This is a lesson in reading an interface one residue at a time. The target is an aldehyde dehydrogenase from Ralstonia, and the sequence shown may be only one domain of it.

Target sequence: MKILLLDPPLIAPKVVWLASIGQVRLGAHLHGEWCIGVGERNTVLSKPEDMMPLLPLLEMDRVRFYGHLYKVAQDRAELAGIVQSFPEALLLRVSFESSVSDYWPMKAIDWIKAAGKVTPDVRGSLSTMLNKSWVPQRLRQRVEMLVKNSE

The binder is a nanobody, a single antibody domain that reaches its target mainly through three loops, CDR1, CDR2 and CDR3.

Starting design: DVQLVESGGGLVQPGGSLRLSCAASGRTFSTYIMGWFRQAPGKAREFVVAIYRSGGTKDAVSLEGRFTISRDNAKNTVYLQINSLRPEDTAVYYCASSREFDDDGAIEPEYVDYWGQGTLVTVSS

Computed backbone of the complex, before any changes:
Amino acid sequence: MKILLLDPPLIAPKVVWLASIGQVRLGAHLHGEWCIGVGERNTVLSKPEDMMPLLPLLEMDRVRFYGHLYKVAQDRAELAGIVQSFPEALLLRVSFESSVSDYWPMKAIDWIKAAGKVTPDVRGSLSTMLNKSWVPQRLRQRVEMLVKNSE
Amino acid sequence: DVQLVESGGGLVQPGGSLRLSCAASGRTFSTYIMGWFRQAPGKAREFVVAIYRSGGTKDAVSLEGRFTISRDNAKNTVYLQINSLRPEDTAVYYCASSREFDDDGAIEPEYVDYWGQGTLVTVSS
Repeated sequence: MKILLLDPPLIAPKVVWLASIGQVRLGAHLHGEWCIGVGERNTVLSKPEDMMPLLPLLEMDRVRFYGHLYKVAQDRAELAGIVQSFPEALLLRVSFESSVSDYWPMKAIDWIKAAGKVTPDVRGSLSTMLNKSWVPQRLRQRVEMLVKNSE
Repeated sequence: DVQLVESGGGLVQPGGSLRLSCAASGRTFSTYIMGWFRQAPGKAREFVVAIYRSGGTKDAVSLEGRFTISRDNAKNTVYLQINSLRPEDTAVYYCASSREFDDDGAIEPEYVDYWGQGTLVTVSS
């Protein structure tokens, strides 16, 4: 399922919807919370499992995604601070913690490389993933290079 | 498992003020939206106010800004300040936690994951 950047964003009373993946919307609550919406029901993004519907975002170029967020924030001053609080670490963690193949982990590694750093909690999720028996050698090598280059 | 314990209810005169507290256990403040509901005798439980993890708030429009929610993350405690109390504010007040909200930013009762036991506020002349 393909992610769509909403330009212009969809404006609801308290949420600015910025992207969609099928019936799932990604948005920013005007008081600083990131959330997803399905139908009339919105959920705060506060733990890795919440990010599962957003895994397809990793197929998009990180620079393009953040460029969209910054463009929207230029037009809406109330979003200026919230763009910096997108819960990227939760997205990366769920890709490493919940995967049973290398597809999402490989995409997540590309996002980490574009960001130029590995946060401590993401590093923990990478280490836990490497203990799993399904992990192919090419993924182990990518993680090892990523960790070495970020020291 | 989350536990929510309210305190601060009691008898007050009209025009008075009261501060309710809700002590939360577990990882409530890192994960949940916190809120207050109330249930007057013979009425349905109704949304009063919510506070998001970020500190943003949503209150019920009918309460005319007399109800203010705040949080103290160091103490894992949420407060409800009620000003200009009226007899119709007489109710059991419930602390609640939820991960979900409607498009207006309010919490529906069916979204609530954990309820407190309630604390009675009586406003009587």

Residues are counted sequentially along each chain as shown, not by an antibody numbering scheme. Everything below, structures and outcomes alike, is computed from predicted complexes and their interfaces; nothing has been measured.

The starting design sits against a strand-rich face of the target. CDR3 does much of the work. Binder Phe101 lies against target His29, Cys35, Asn42 and Val44, and its backbone hydrogen-bonds with the backbone of Asn42. Binder Arg99 pairs with the backbone of Val44 and forms a salt bridge with Asp50, while Glu100 forms one with Arg41. In CDR2, Tyr52 rests on His29 and Glu33, Arg53 forms a salt bridge with Glu33, and Ser54 hydrogen-bonds to the backbone of His31. CDR1 adds Ile33 against Val44 and a backbone hydrogen bond from Thr31 to Ser46.

Each step below changes one or two binder residues in the current lead, the best design so far. Try to guess each outcome before reading on.

## Step 1: F101L

The replacement is in CDR3, at the Phe101 just described, whose ring touches four target residues. Leucine is also hydrophobic, but smaller and not aromatic. The F101L variant, modelled in complex with the target, is seemingly a much weaker binder, so the current lead stays. The model gives no trustworthy placement for Leu101, so there are no new contacts to read. A likely reason is that leucine cannot cover the area the aromatic ring covered.

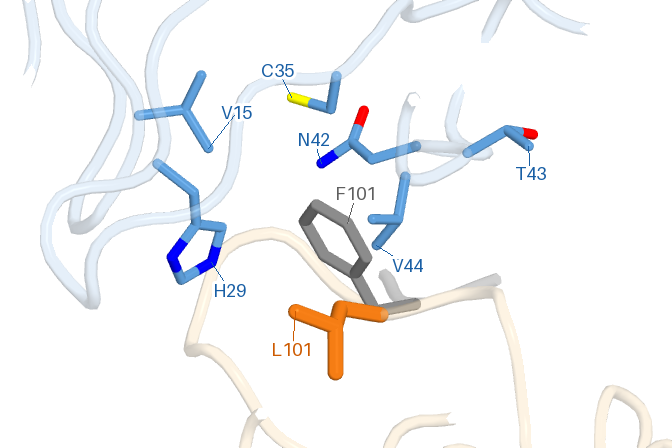
Close-up of F101L, with the old side chain in gray, the new one in orange and target residues including His29, Cys35, Asn42 and Val44 in blue. Dashes in these pictures mark polar contacts in a single prediction; the discussion ignores those that don't recur across predictions.

## Step 2: D103I

Two positions along CDR3, binder Asp103 hydrogen-bonds to target Asn42. The replacement puts a branched hydrophobic side chain there. Basically, D103I is predicted to push binding sharply downward, and the current lead is kept. Again the new residue has no reliable position in the model. The probable cause is polarity: isoleucine's side chain cannot hydrogen-bond to Asn42.

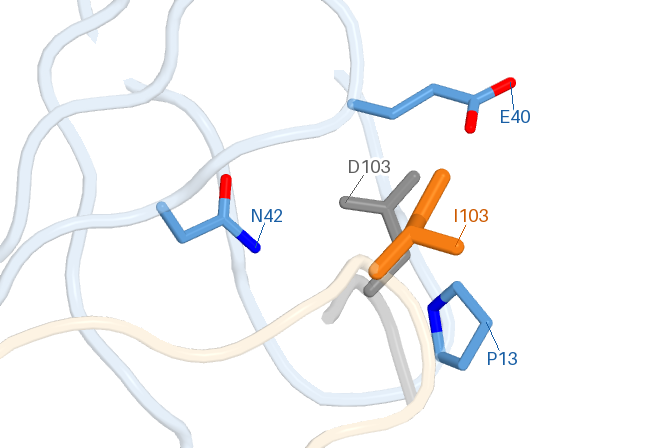
Close-up of D103I, with target residues Pro13, Glu40 and Asn42.

## Step 3: D104L

The neighbouring CDR3 residue, Asp104, only grazes target Pro13 and Lys14. Leucine offers more hydrophobic surface and no charge. The D104L variant shows poorer predicted binding, a plain loss rather than a large one, and is not carried forward. Leu104 cannot be placed with confidence. Because the old residue did so little, the contacts don't explain the loss.

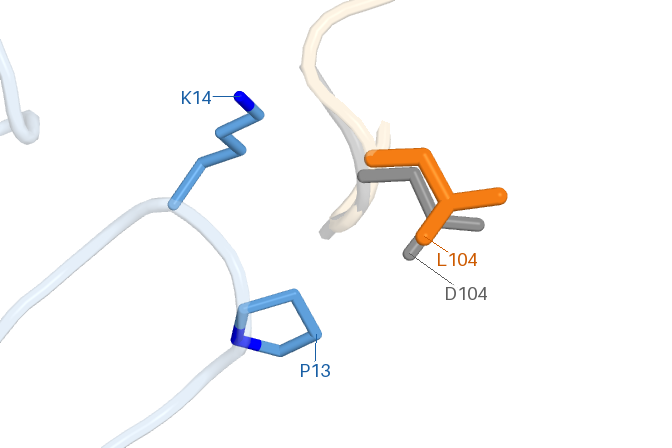
Close-up of D104L, with target residues Pro13 and Lys14.

## Step 4: S54D

In CDR2, the side chain of binder Ser54 hydrogen-bonds to the backbone of target His31, and its own backbone hydrogen-bonds to Glu33. Aspartate is somewhat larger and negatively charged. In our computational screen, S54D was predicted to weaken binding by a wide margin, so the lead does not change. No dependable contacts can be listed for Asp54. Charge is the likely trouble, since the replacement brings a negative side chain close to the negative Glu33.

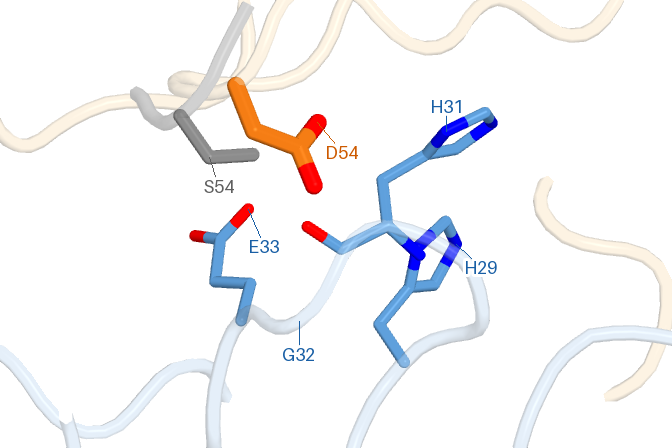
Close-up of S54D, with target residues His29, His31, Gly32 and Glu33.

## Step 5: E100D

Binder Glu100, in CDR3, forms a salt bridge with target Arg41 and lies against Thr43. Aspartate carries the same charge on a side chain one carbon shorter. The E100D variant, modelled in complex with the target, is seemingly a stronger binder, and it becomes the current lead. Asp100 keeps the salt bridge, rests on Arg41 and gains a hydrogen bond to Thr43. The shorter acid probably fits better here, satisfying both neighbours at once.

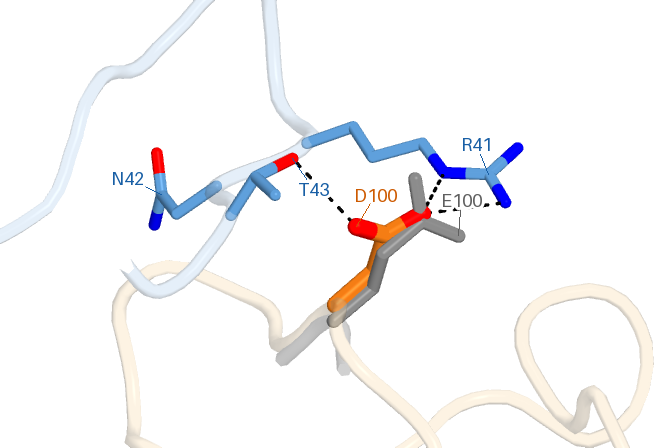
Close-up of E100D, with target residues Arg41, Asn42 and Thr43.

## Step 6: D102Y

Binder Asp102 contributes through its backbone, which hydrogen-bonds to target Asn42. The replacement swaps a small acid for a large aromatic side chain. Basically, D102Y is predicted to push binding far downward, and the lead from step 5 stands. Tyr102 has only faint contact with Glu40 and Asn42, and the backbone hydrogen bond is gone. Nearby, Arg53 loses its contact with Ser46, while Arg99 gains one with Val44. The likely reason is bulk: a big side chain is added without finding a surface to cover.

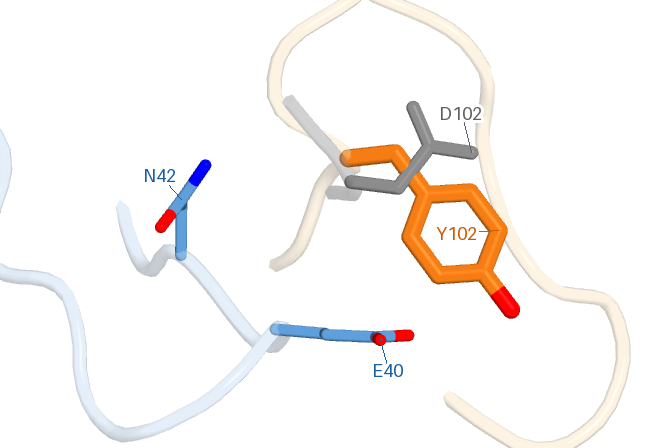
Close-up of D102Y, with target residues Glu40 and Asn42.

## Step 7: T57S with Y111R

Two replacements arrive together. In the current lead, Thr57 of CDR2 has slight contact with target His31, and Tyr111 of CDR3 lies against Arg41. Serine is a slightly smaller relative of threonine; arginine trades an aromatic ring for a positive charge. The T57S and Y111R variant shows poorer predicted binding, and the lead stays as it was. Ser57 forms a backbone hydrogen bond to His31. Arg111 still touches Arg41, but now sets like charge beside like charge, which is the likelier source of the loss. No variant tests the two separately.

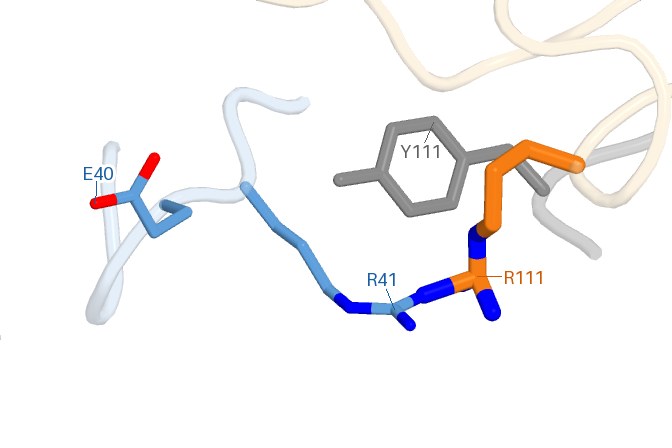
Close-up of Y111R, with target residues Glu40 and Arg41.

## Step 8: Y52F with D103N

Binder Tyr52, in CDR2, rests on target His29 and Glu33; phenylalanine keeps the ring and drops the hydroxyl. Asp103, in CDR3, hydrogen-bonds to Asn42; asparagine stays polar but gives up the charge. In our computational screen, the pair Y52F and D103N was predicted to strengthen binding, and the double variant becomes the current lead. Phe52 keeps its contacts and adds Val44. Asn103 hydrogen-bonds to both Asn42 and Glu40, although Ser54 loses its hydrogen bond to the backbone of His31. Removing a negative charge near Glu40 may help, but the gain belongs to the pair.

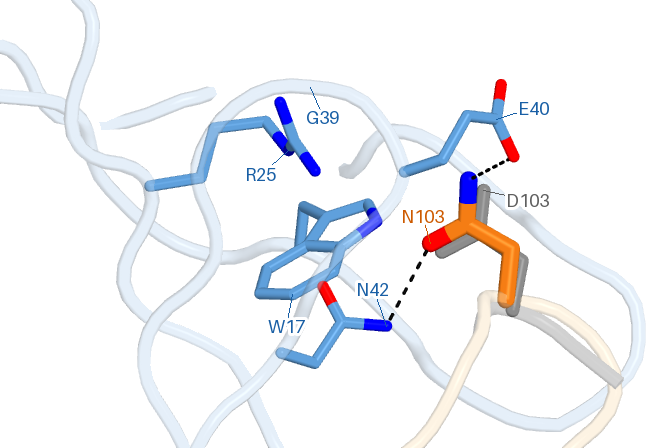
Close-up of D103N, with target residues including Trp17, Arg25, Glu40 and Asn42.

## Step 9: K58E

Binder Lys58, in CDR2, just reaches target Lys14, also positively charged. Glutamate reverses the sign. The K58E variant, modelled in complex with the target, is seemingly a stronger binder, and it is carried forward as the current lead. Glu58 forms a salt bridge with Lys14, rests on Lys14 and His29, and hydrogen-bonds to His29. Ser54 recovers its hydrogen bond to the backbone of His31, while Asn103 loses the one to Glu40. The plain inference is that an attraction between opposite charges replaces a mismatch of like ones.

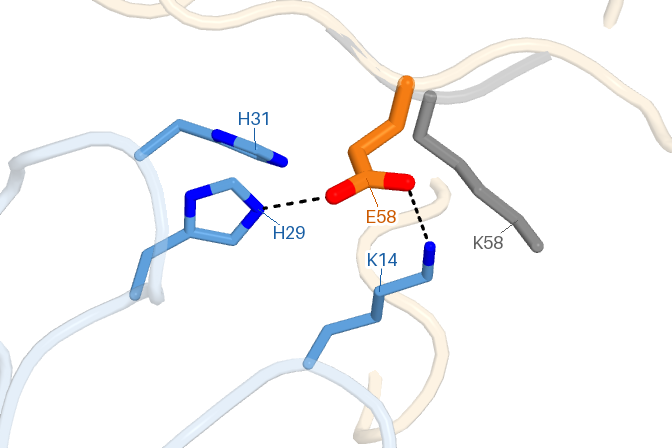
Close-up of K58E, with target residues Lys14, His29 and His31.

## Step 10: D104Y with Y111W

Both replacements are in CDR3. Asp104 has its slight contact with target Pro13 and Lys14, and Tyr111 lies against Arg41. Tyrosine brings a ring to position 104, and tryptophan brings a larger one to 111. Basically, D104Y and Y111W together are predicted to push binding upward, and this double variant is the new current lead. Tyr104 now rests on Pro13, and Trp111 stays on Arg41. Asn103 gains contact with Ala12 and a backbone-to-backbone hydrogen bond with Lys14. The backbone hydrogen bond from Asp102 to Asn42 disappears, so that bond is evidently not indispensable in the model. Added aromatic surface is a reasonable explanation, but the shares of the two replacements are unknown.

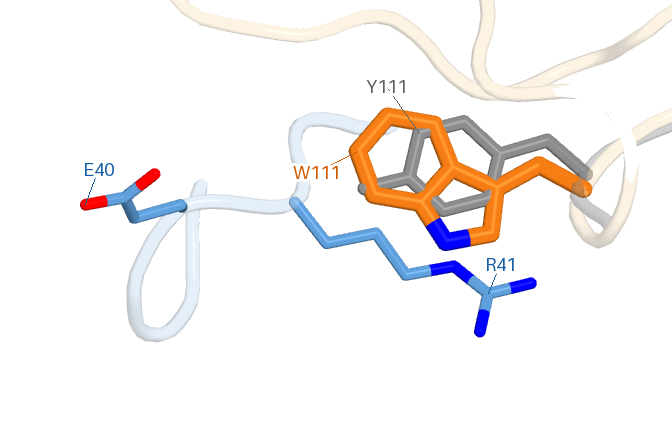
Close-up of Y111W, with target residues Glu40 and Arg41.

## Step 11: E58Y

Position 58 comes up again. In the current lead, Glu58 holds its salt bridge with target Lys14 and hydrogen-bonds to His29 and His31. Tyrosine is larger, aromatic and uncharged. The E58Y variant shows much poorer predicted binding, and the lead remains. Tyr58 keeps only a slight touch on Lys14, and Phe101 loses a hydrogen bond from its backbone to Asn42. The likely reason is the missing negative charge, which the ring does not replace.

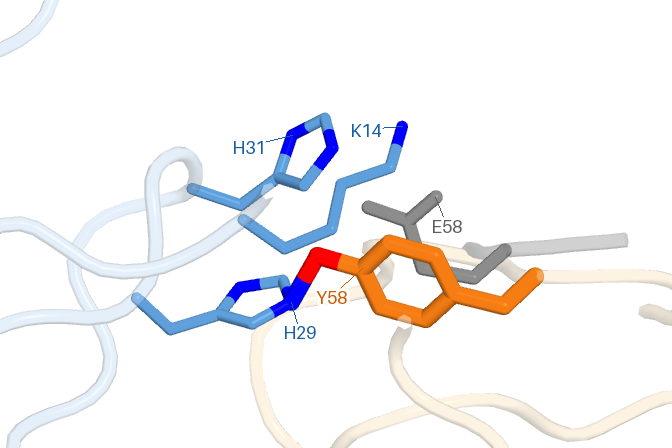
Close-up of E58Y, with target residues Lys14, His29 and His31.

## Step 12: D100W

Binder Asp100 forms the salt bridge with target Arg41 and the hydrogen bond to Thr43. The replacement is the largest natural side chain. In our computational screen, D100W was predicted to weaken binding greatly, so the lead is unchanged. Trp100 does touch Arg41, Asn42 and Thr43, but contacts elsewhere shift: Thr31 loses its backbone hydrogen bond to Ser46, and Arg53 no longer lies against Glu33. The bulk of the ring is probably disruptive here, so touching more residues is not the same as fitting better.

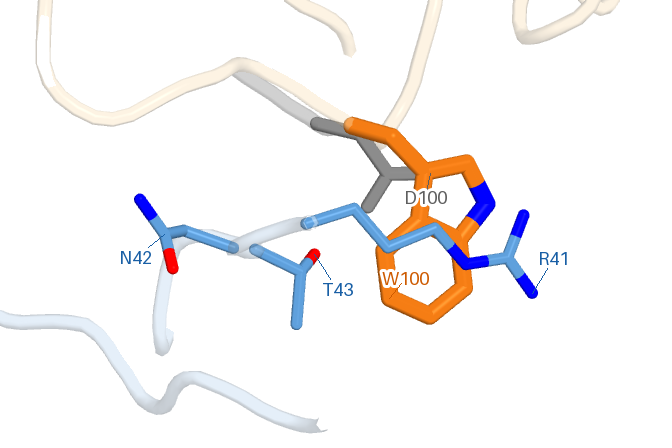
Close-up of D100W, with target residues Arg41, Asn42 and Thr43.

## Step 13: F101R with N103W

Phe101 still covers target His29, Cys35, Asn42 and Val44. Asn103 touches Ala12, hydrogen-bonds to Asn42 and pairs with the backbone of Lys14. Arginine puts charge where the ring was, and tryptophan puts a ring where the small polar group was. The F101R and N103W variant, modelled in complex with the target, is seemingly a far weaker binder, and the lead holds. Neither new residue is reliably placed. Each position probably receives the wrong chemistry, though the pair cannot say which hurts more.

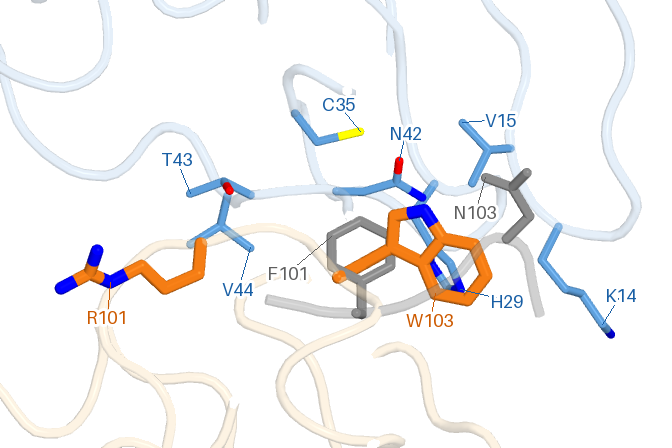
Close-up of F101R and N103W, laid onto the earlier design's pose, with target residues including Lys14, His29, Asn42 and Val44.

## Step 14: F101L

The replacement from step 1 returns in a changed setting, with Phe101 making the same side-chain contacts as before. Basically, F101L is predicted to push binding downward again, this time by a plain rather than a large amount, and it is set aside. Now Leu101 can be placed. It touches His29 and Asn42 and keeps the backbone-to-backbone hydrogen bond, but loses Cys35 and Val44. That fits the earlier inference that leucine is too small to cover the patch.

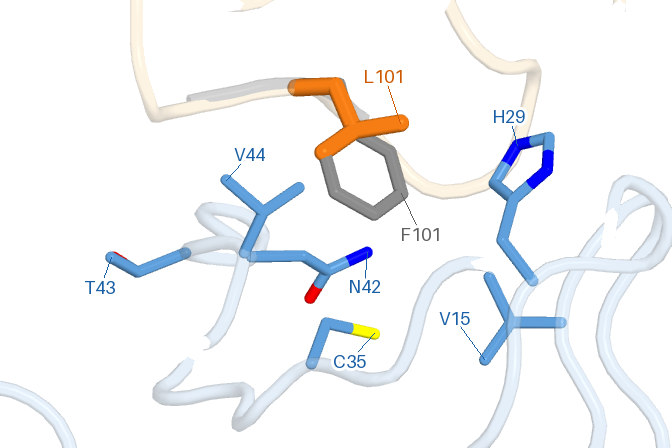
Close-up of F101L in the later lead, with target residues including His29, Cys35, Asn42 and Val44.

## Step 15: F52Q

Binder Phe52, in CDR2, lies against target His29 and Glu33. Glutamine is polar and has no ring. The F52Q variant shows poorer predicted binding, and the lead is retained. Gln52 touches only His29, and Glu58 loses its hydrogen bond to His29 and its packing against Lys14. The probable reason is the loss of the aromatic surface.

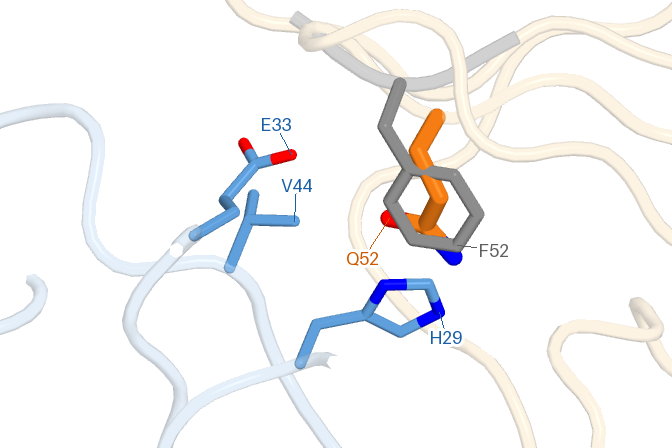
Close-up of F52Q, with target residues His29, Glu33 and Val44.

## Step 16: R53L with D100G

This step removes two charged side chains. Arg53, in CDR2, forms a salt bridge with target Glu33 and hydrogen-bonds to the backbone of Leu45; Asp100, in CDR3, forms one with Arg41. In our computational screen, R53L and D100G together were predicted to leave binding about unchanged, so the current lead stays. Leu53 touches only Glu33, and Gly100 has slight contact with Arg41, Asn42 and Thr43. Thr31 gains contact with Ser46, and Ser54 a hydrogen bond to Glu33. These may compensate, but the contacts don't really explain why losing two salt bridges costs so little.

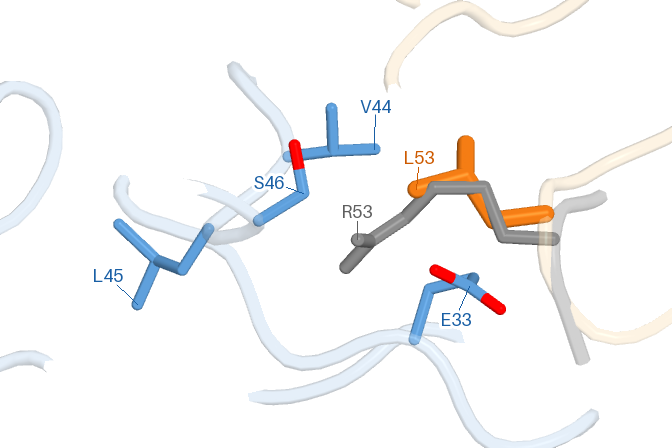
Close-up of R53L, with target residues Glu33, Val44, Leu45 and Ser46.

## Step 17: N103D with W111Q

Asn103 touches target Ala12 and hydrogen-bonds to Asn42, while Trp111 lies against Arg41. Aspartate restores the starting residue at 103, and glutamine removes the ring at 111. The N103D and W111Q variant, modelled in complex with the target, is seemingly a weaker binder, and it is not adopted. Asp103 keeps every listed contact of its own, but Gln111 has little hold on Arg41. The lost ring is therefore the easier suspect, though the two replacements were not separated.

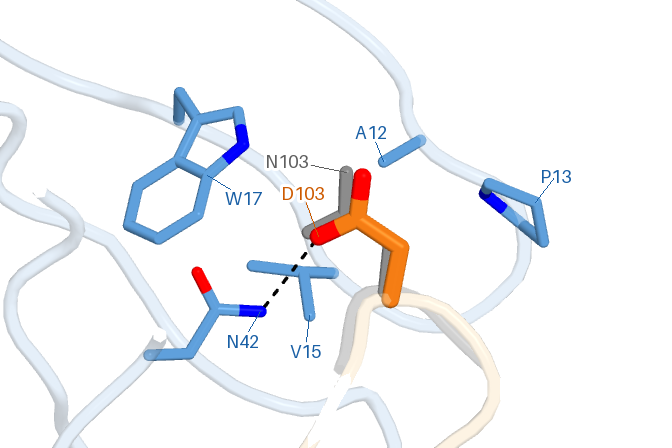
Close-up of N103D, with target residues including Ala12, Pro13, Trp17 and Asn42.

## Step 18: F52W with F101L

Two aromatic positions change at once. Phe52 lies against target His29 and Glu33, and Phe101 against His29, Cys35, Asn42 and Val44. Basically, F52W and F101L together are predicted to push binding steeply downward, and the lead stands. Trp52 touches His31 and Glu33 but leaves His29, and Leu101 keeps only His29 besides its backbone pairing with Asn42. Poor coverage by leucine is again a fair inference; how much the larger ring at 52 adds is not isolated.

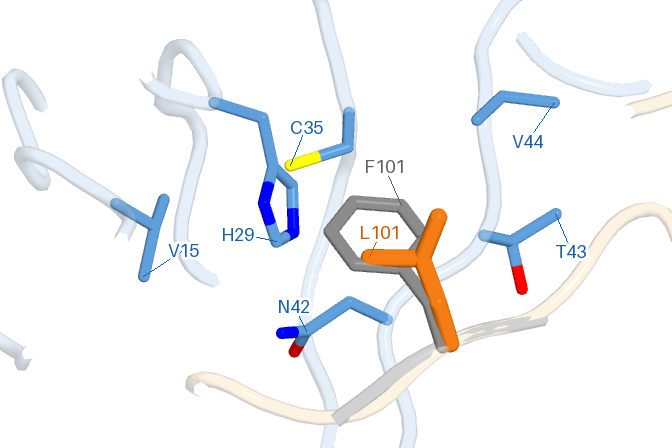
Close-up of F101L from the double variant, with target residues including His29, Cys35, Asn42 and Val44.

## The final design

The best design overall is the lead from step 10. It differs from the start by Y52F, K58E, E100D, D103N, D104Y and Y111W, and its predicted binding is far better than the starting design's.

Final design: DVQLVESGGGLVQPGGSLRLSCAASGRTFSTYIMGWFRQAPGKAREFVVAIFRSGGTEDAVSLEGRFTISRDNAKNTVYLQINSLRPEDTAVYYCASSRDFDNYGAIEPEWVDYWGQGTLVTVSS

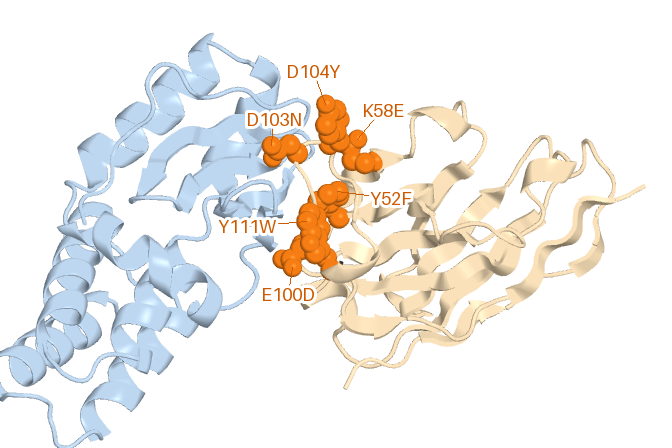
The whole final complex, with the target in pale blue, the binder in pale orange and the side chains that differ from the start as orange spheres.

## What this target wants from a binder

The predictions favor a large aromatic side chain at binder position 101, over target His29, Cys35, Asn42 and Val44. Leucine falls short every time it appears there, and arginine fails alongside a second change. Position 52 also favors a ring: phenylalanine serves well, glutamine does not, and tryptophan is tested only beside F101L.

Charge should answer charge. Position 58 favors an acid facing target Lys14, and position 54 favors a small, uncharged serine near Glu33. At position 100, aspartate improves on glutamate and tryptophan does badly. Yet glycine there, together with R53L, costs almost nothing, so the salt bridges of Asp100 and Arg53 look less essential than they appear.

Position 103 favors a small polar side chain near Asn42, with isoleucine a poor choice; asparagine's edge over aspartate is seen only in paired changes. Position 102 does not welcome tyrosine. Tyrosine at 104 and tryptophan at 111 look favorable as a pair, against Pro13 and Arg41, whereas arginine or glutamine at 111 appears only in variants that lose. Arg99, which bonds with Val44, Ser46 and Asp50, is never changed, so its importance is untested.

What to avoid, then, is like charge beside Glu33 or Arg41, bulk at positions 100 and 102, and trimming the ring at 101.